Designing a minibinder against a halobacterial NYN domain-containing protein

The starting design is a 77-residue minibinder that lays two helices against a largely helical surface of its target, an NYN domain-containing protein from Halobacteria. All structures and binding effects described here are computed, and none has been measured.

Target sequence, possibly one domain of the full protein: MYVDGPNVLRDEFDVDLDDVRAVAERYGELSVGRLYLDENAPAGLIQAAEARGFEVVTTSGDVDVKLGVDATAATVEEAVDVLAVASRDTDFKPVLEAAAERGLATVAIAPGEHGRSDALRNTAHEAVTLD

Starting design: GRVRITYEFEVGGERYVYSEEVDANASLSELLYVFYEMLLYRVEVARARRVSPRRFRRLARESSEFQIRVIRELRRR

Backbone model:
Amino acid sequence: MYVDGPNVLRDEFDVDLDDVRAVAERYGELSVGRLYLDENAPAGLIQAAEARGFEVVTTSGDVDVKLGVDATAATVEEAVDVLAVASRDTDFKPVLEAAAERGLATVAIAPGEHGRSDALRNTAHEAVTLD
Amino acid sequence: GRVRITYEFEVGGERYVYSEEVDANASLSELLYVFYEMLLYRVEVARARRVSPRRFRRLARESSEFQIRVIRELRRR
Repeated sequence: MYVDGPNVLRDEFDVDLDDVRAVAERYGELSVGRLYLDENAPAGLIQAAEARGFEVVTTSGDVDVKLGVDATAATVEEAVDVLAVASRDTDFKPVLEAAAERGLATVAIAPGEHGRSDALRNTAHEAVTLD
Repeated sequence: GRVRITYEFEVGGERYVYSEEVDANASLSELLYVFYEMLLYRVEVARARRVSPRRFRRLARESSEFQIRVIRELRRR
């Protein structure tokens, strides 16, 4: 599971790491996914994510770029059985489409009702709204 | 304007090239489609040449670094 931290962990969505973990467990991922954060992310947030078993990826560049590149590579290399993306950013539509084309199960995870993306939801095999 | 993205890698002394033209203002979405096709080509070559798992991982890491450089260059324009 690939979590777009800046777009999911926003105050306006009232979403926390426990909500994200619960969705990951639902789809049979034995480990929690990757959480993508800006390099300036608070140490407390990083520690909270690691305590819940997330692999935290911090980047000085654009978070969406690093997530998109990593998820596309995982799809092509067949490193996962299920490709799950937690974000509202429609730029991840090709990641979900590529995974479906390669026969992977795909899940779009929206950060709350107001963070929902119809483009991602309609592309994935399953869609989940956090909260 | 259009720009040409050229990805090169080497396996067993042979050089392999993937090249594609994109709009200079291509979105991340468009670039991820191009990178998907690029990675399919790399994986196909690596499998056909029976590269070791260690070499495969090195090629994968190098291609990820290339993709990030390309996106950074295009966004700088």

The binder's first helix supplies most of the interface. At one end, its Leu28 rests on target Asp64, Val65 and Asp91, while its Ser29, Leu32 and Tyr33 gather around target Pro94. Further along, binder Tyr36, Leu39, Leu40 and Val43 surround target Val76, and binder Arg42 pairs with target Glu77. From the second helix, Phe56, Gln67 and Ile71 meet target Glu77, Val69 and Val65 respectively, and Arg75 forms salt bridges with target Asp62 and Asp64.

Each round edits the best design so far, called the template, and is compared with it.

Round 1. Y33R is flagged as probably tighter than the template. Tyr33, on the binder's first helix, lies against target Pro94 and hydrogen-bonds to target Glu97. Arginine only grazes Pro94, and binder Leu32 loses its own contact with that proline. These losses do not explain the gain, though a positive side chain may suit such an acidic neighbourhood. Y33R is carried forward.

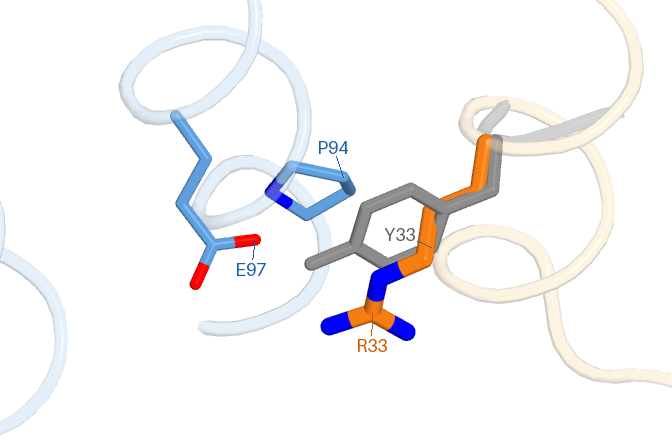
Y33R beside target Pro94 and Glu97, with the old side chain in gray, the new one in orange and target residues in blue. Each close-up shows one of several predicted models, with close polar atoms joined by dashes; the text follows the consensus of the predictions, so the two can differ.

Round 2. For L40M/R75V, the computed call is worse. On the first helix, methionine keeps the contacts of Leu40 with target Val76 and Arg102. On the second, valine gives up the salt bridge from Arg75 to target Asp64 and finds no lasting partner, while binder Arg76 picks up a salt bridge to target Asp62. Either edit could be responsible, and neither is kept.

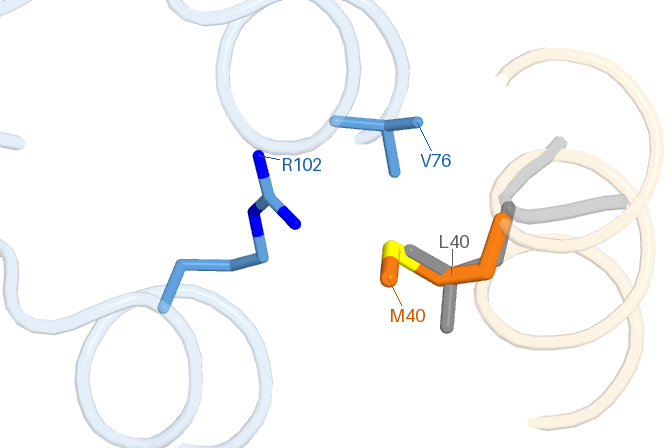
The L40M edit with target Val76 and Arg102.

Round 3. L39F is predicted to weaken binding to the target. Leucine and phenylalanine at this first-helix position both touch target Thr72, Ala73 and Val76, and binder Tyr36 gains a contact with Thr72. The ring reaches no new partner, so it may simply fit this patch less well than leucine does. Leu39 stays.

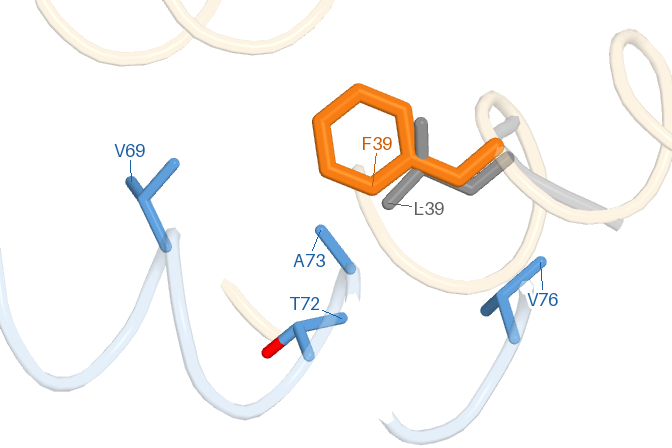
L39F among target Val69, Thr72, Ala73 and Val76.

Round 4. The R33L variant shows greatly reduced binding in the prediction. Leucine settles against target Pro94, which arginine only brushes, and binder Leu40 loses contact with target Arg102. Both tyrosine and leucine cover the proline better than arginine and both fare worse, which suggests that arginine's polar end is worth more here than hydrophobic contact. The template keeps Arg33.

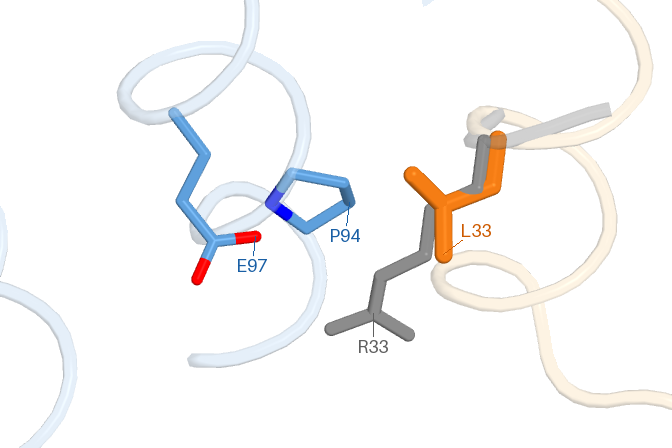
R33L near target Pro94 and Glu97.

Round 5. Swapping in L28F is expected to leave a far weaker binder. The ring meets the same target residues as leucine: Asp64, Val65 and Asp91. Elsewhere on the first helix, Ser29 loses target Asp91 and Leu40 loses target Arg102, although Tyr36 gains target Thr72. Changes so widely spread suggest that extra bulk at one end shifts the whole helix. The edit is dropped.

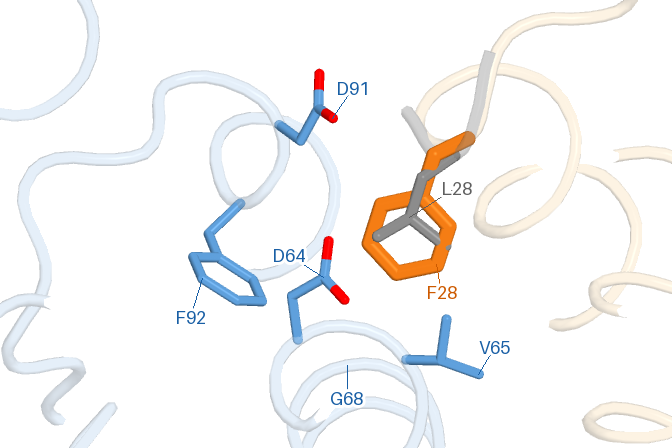
L28F with target Asp64, Val65, Gly68, Asp91 and Phe92.

Round 6. With L32Q, predicted binding weakens sharply. Binder Leu32 lies over Gly68 and Val69 on a target helix, where glycine's lack of a side chain leaves room for a nonpolar partner. The variant cannot be placed reliably on the target, so its contacts are unknown. A likely cost is burying a polar amide without good hydrogen-bond partners. Leu32 is retained.

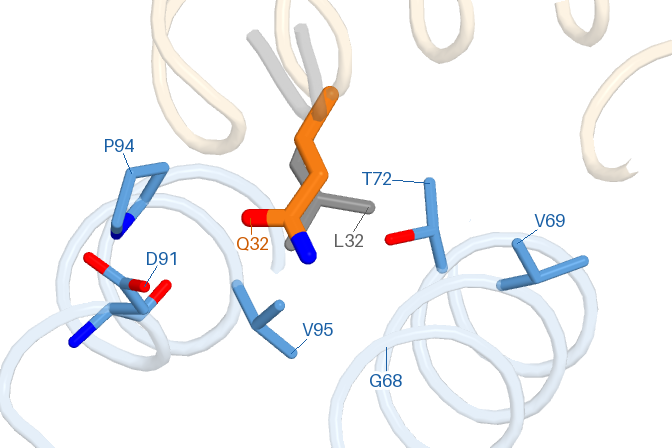
L32Q and surrounding target residues, including Gly68, Val69 and Pro94.

Round 7. A60P/I68V is flagged as probably much looser than the template. Both positions are on the binder's second helix and make only light contact, Ala60 with target Glu77 and Ile68 with target Val65, Lys66 and Val69. No trustworthy bound arrangement emerges for the variant. Proline may disrupt the helix, but its effect cannot be separated from that of the shorter valine. Both edits are discarded.

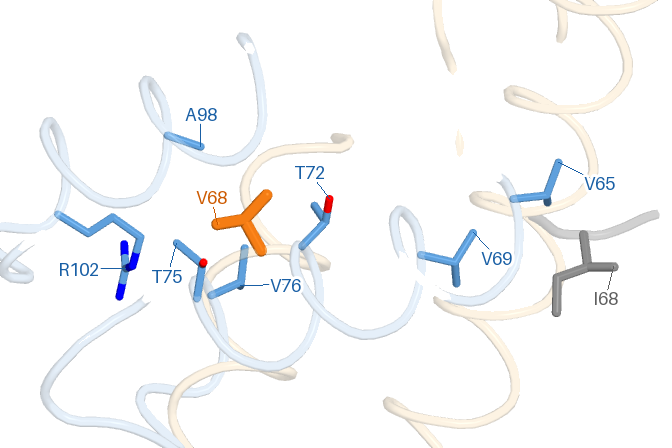
I68V, with the variant laid onto the template's pose, and target residues including Val65 and Val69.

Round 8. The predicted verdict on L32H is far worse. Histidine puts a flat, polar ring where leucine covers target Gly68 and Val69, and the binder's position becomes uncertain. As with glutamine, the inference is that this site prefers an aliphatic side chain. The template is unchanged.

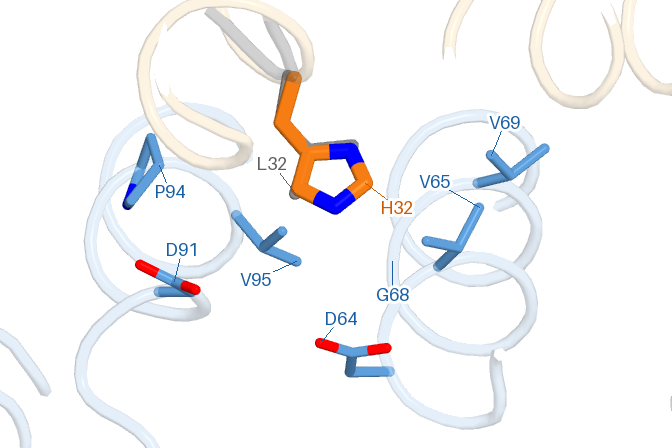
L32H with nearby target residues, including Val65, Gly68, Val69 and Asp91.

Round 9. L32E greatly weakens modelled binding. Again the leucine over target Gly68 and Val69 is gone, and there is no dependable complex to inspect. Burying a carboxylate is costly, and target Asp64 and Asp91 may repel it. Since glutamine and histidine also fare badly, lost hydrophobic packing is the simplest shared explanation. Leu32 stays.

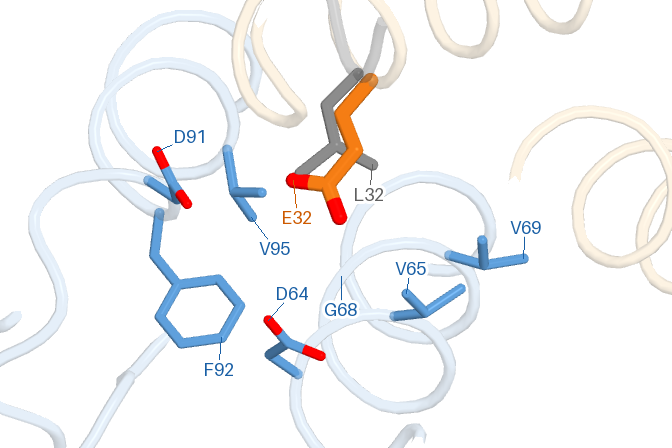
L32E, superimposed on the template's pose, with target residues including Asp64, Gly68, Val69 and Asp91.

Round 10. The R72P variant shows much lower predicted binding. Arg72, on the binder's second helix, forms a salt bridge with Asp62 in a target loop. Proline removes both the charge and a backbone NH that helices use for hydrogen bonding. The variant has no well-defined placement, and either loss could account for the result. Arg72 is kept.

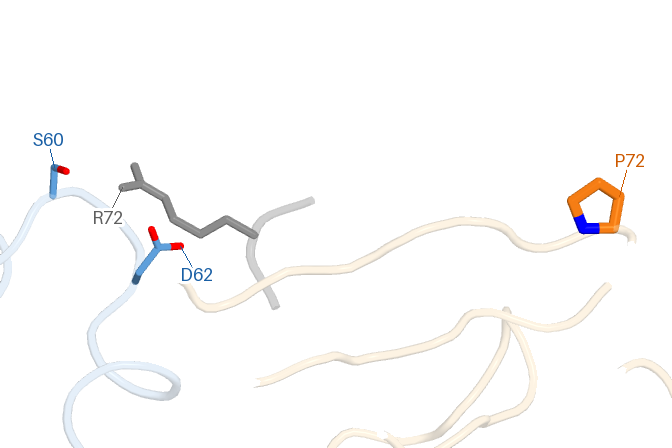
R72P, laid onto the template's pose, beside target Ser60 and Asp62.

Round 11. Swapping in S29G is predicted to make a stronger binder. Binder Ser29 sits against target Asp91 and Pro94, whereas glycine hydrogen-bonds to Asp91 through its backbone. Glycine usually costs some helix stability, but here removing the side chain seems to let the beginning of the first helix approach the aspartate. S29G joins Y33R in the template.

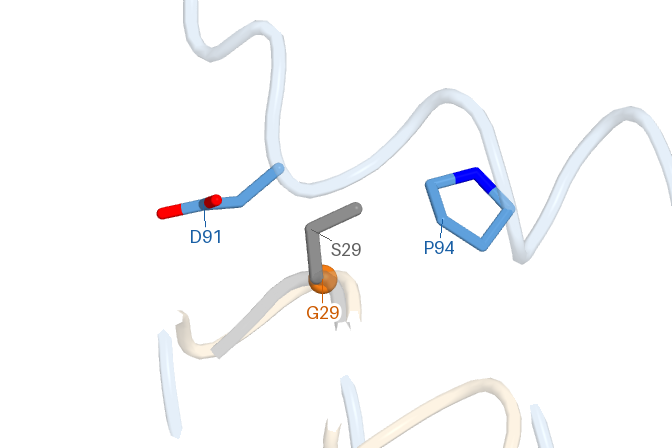
S29G next to target Asp91 and Pro94.

Round 12. With G29H, computed binding falls steeply. Histidine touches target Asp91 and Pro94, as serine does, but the backbone hydrogen bond disappears and binder Leu32 loses target Val69. The side chain probably props the helix away from the surface. Gly29 remains.

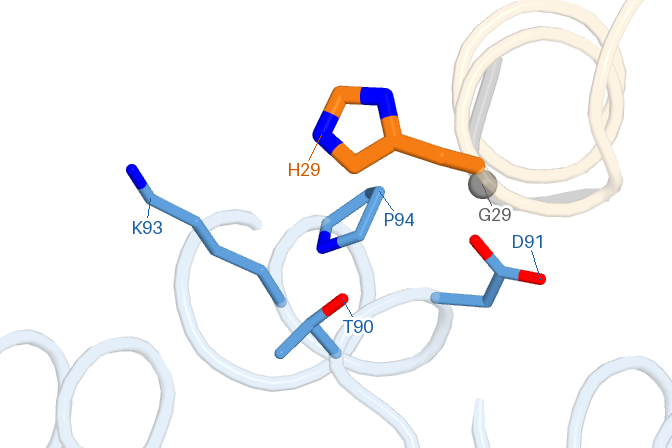
G29H with target Thr90, Asp91, Lys93 and Pro94.

Round 13. R33K is flagged as probably far looser than the template. In the current template, binder Arg33 forms a salt bridge with target Glu101. Lysine holds no consistent contact with the target, and binder Leu32 slips off target Val69. Positive charge alone therefore appears insufficient, and arginine's longer reach and broad hydrogen-bonding group may be what counts. Arg33 stays.

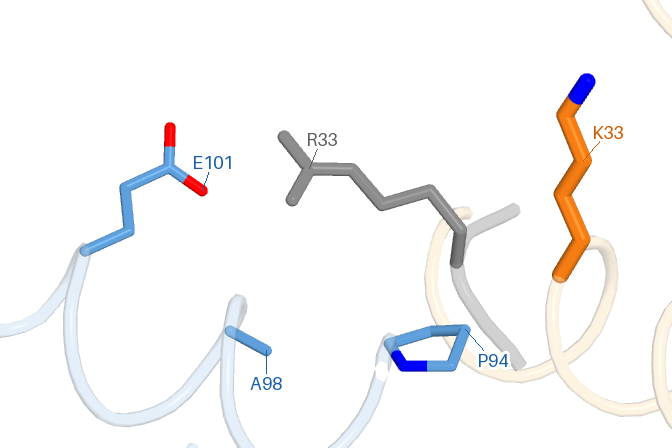
R33K near target Pro94, Ala98 and Glu101.

Round 14. For G29V, the computed call is far worse. A branched side chain replaces the glycine whose backbone bonds to target Asp91, and the variant finds no convincing seat on the target. Serine, histidine and valine all trail glycine, consistent with there being very little room here. The edit is not kept.

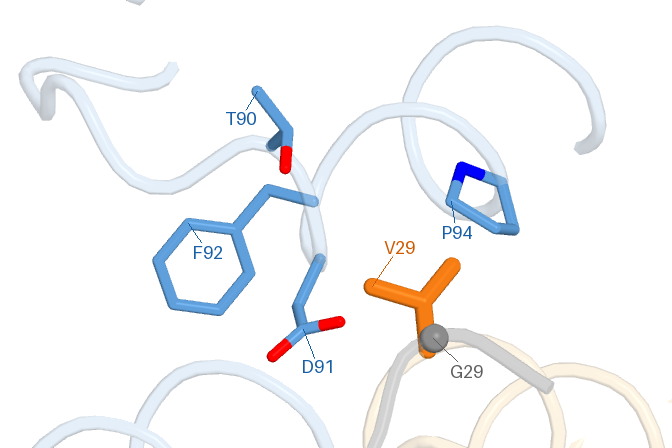
G29V, overlaid on the template's pose, with target Thr90, Asp91, Phe92 and Pro94.

Round 15. Y36F is predicted to weaken binding severely. Phenylalanine keeps the contacts of binder Tyr36 with target Val76, Ala98 and Arg102 and adds Thr72, so packing does not explain the loss. The missing hydroxyl hydrogen-bonds to target Glu101 in the starting design. That bond is not seen in this template, which makes it only a tentative explanation. Tyr36 is retained.

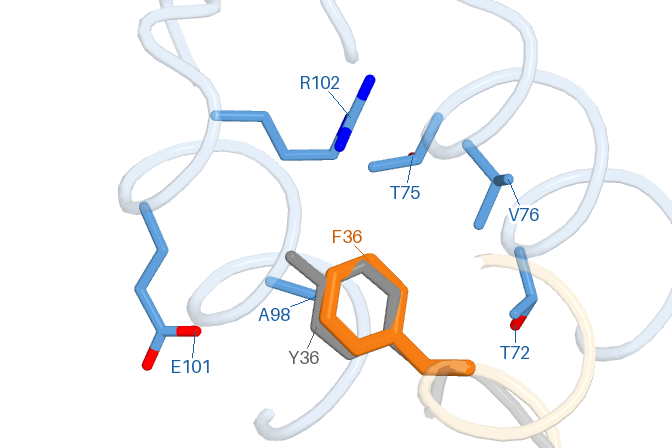
Y36F among target residues including Thr72, Val76, Ala98, Glu101 and Arg102.

Round 16. The L40M variant shows strongly reduced binding in the model. Binder Leu40 lies against target Val76 and Arg102, while the methionine variant's placement is too uncertain to read. A more flexible chain may fill this spot less well. The result suggests that L40M contributes to the milder loss in round 2, although the template there is different. Leu40 stays.

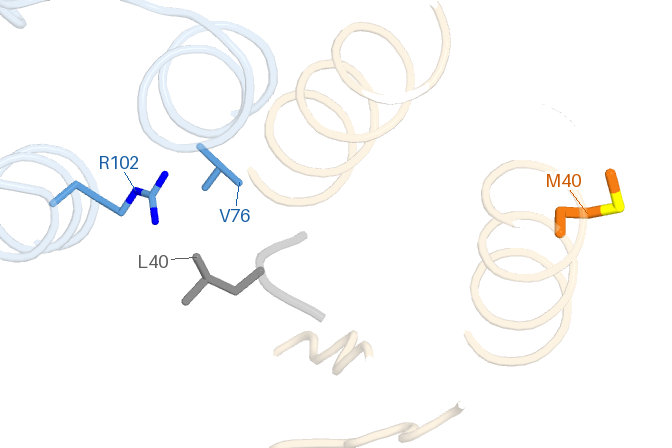
L40M, laid onto the template's pose, with target Val76 and Arg102.

Round 17. Swapping in R42I/V43R is expected to give a stronger binder. On the first helix, Ile42 gives up arginine's salt bridge to target Glu77 and makes no persistent target contact. Arg43 keeps valine's contact with target Val76 but brings its charge close to target Arg102. Both changes look unfavorable locally, yet binder Phe35 gains target Val69 and Thr72 and binder Phe56 gains target Val76, while binder Gln67 loses Val69. The new aromatic packing may outweigh the costs, though neither edit can be credited alone. Both are carried forward.

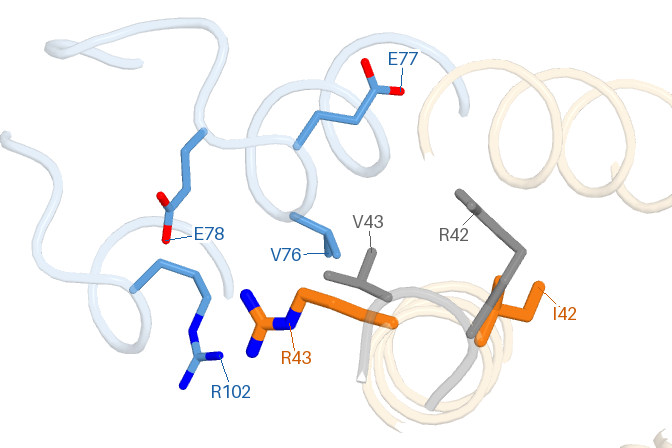
R42I/V43R with target Val76, Glu77, Glu78 and Arg102.

The best design overall carries S29G/Y33R/R42I/V43R. It is predicted to bind far better than the starting design, and its interface is modelled with confidence.

Final design: GRVRITYEFEVGGERYVYSEEVDANASLGELLRVFYEMLLYIREVARARRVSPRRFRRLARESSEFQIRVIRELRRR

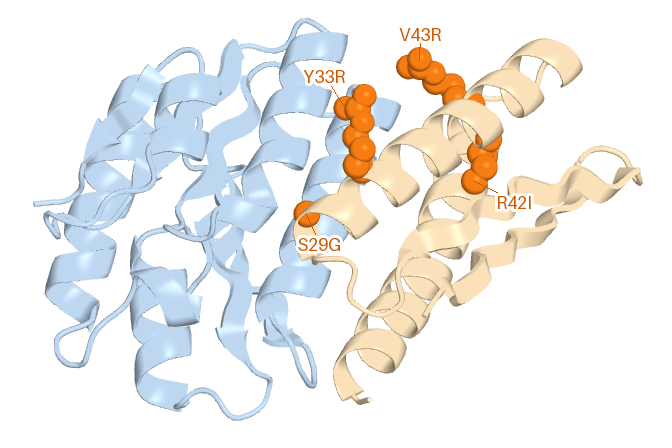
The whole final complex, with the target in pale blue, the binder in pale orange and the side chains that differ from the start as orange spheres.

Against this target, the predictions favor a helix with a hydrophobic face running from target Val65, past Gly68, Val69 and Thr72, to Val76. Leucine is preferred over every alternative tried at binder positions 28, 32, 39 and 40, and binder Phe35 and Phe56 add aromatic packing alongside. Three more binder positions have specific needs: glycine at 29, whose backbone bonds to target Asp91, and arginine at 33 and tyrosine at 36, which both engage target Glu101 in the final model. Binder Ile42 and Arg43 are supported only as a pair.

On the binder's second helix, Ile68 and Ile71 cover target Val65. Its Arg72 hydrogen-bonds to target Thr59 and the backbone of Ser60 and Asp62, and its Arg75 pairs with target Asp62 and Asp64. These positions are less thoroughly tested, but the models support keeping that mix of aliphatic and positive side chains.

The predictions disfavor polar or charged residues at binder position 32, phenylalanine at 28, 36 or 39, methionine at 40, added bulk at 29, leucine or lysine at 33, and probably proline within the second helix. A close fit appears to matter more here than a larger side chain, and even conservative edits can be costly.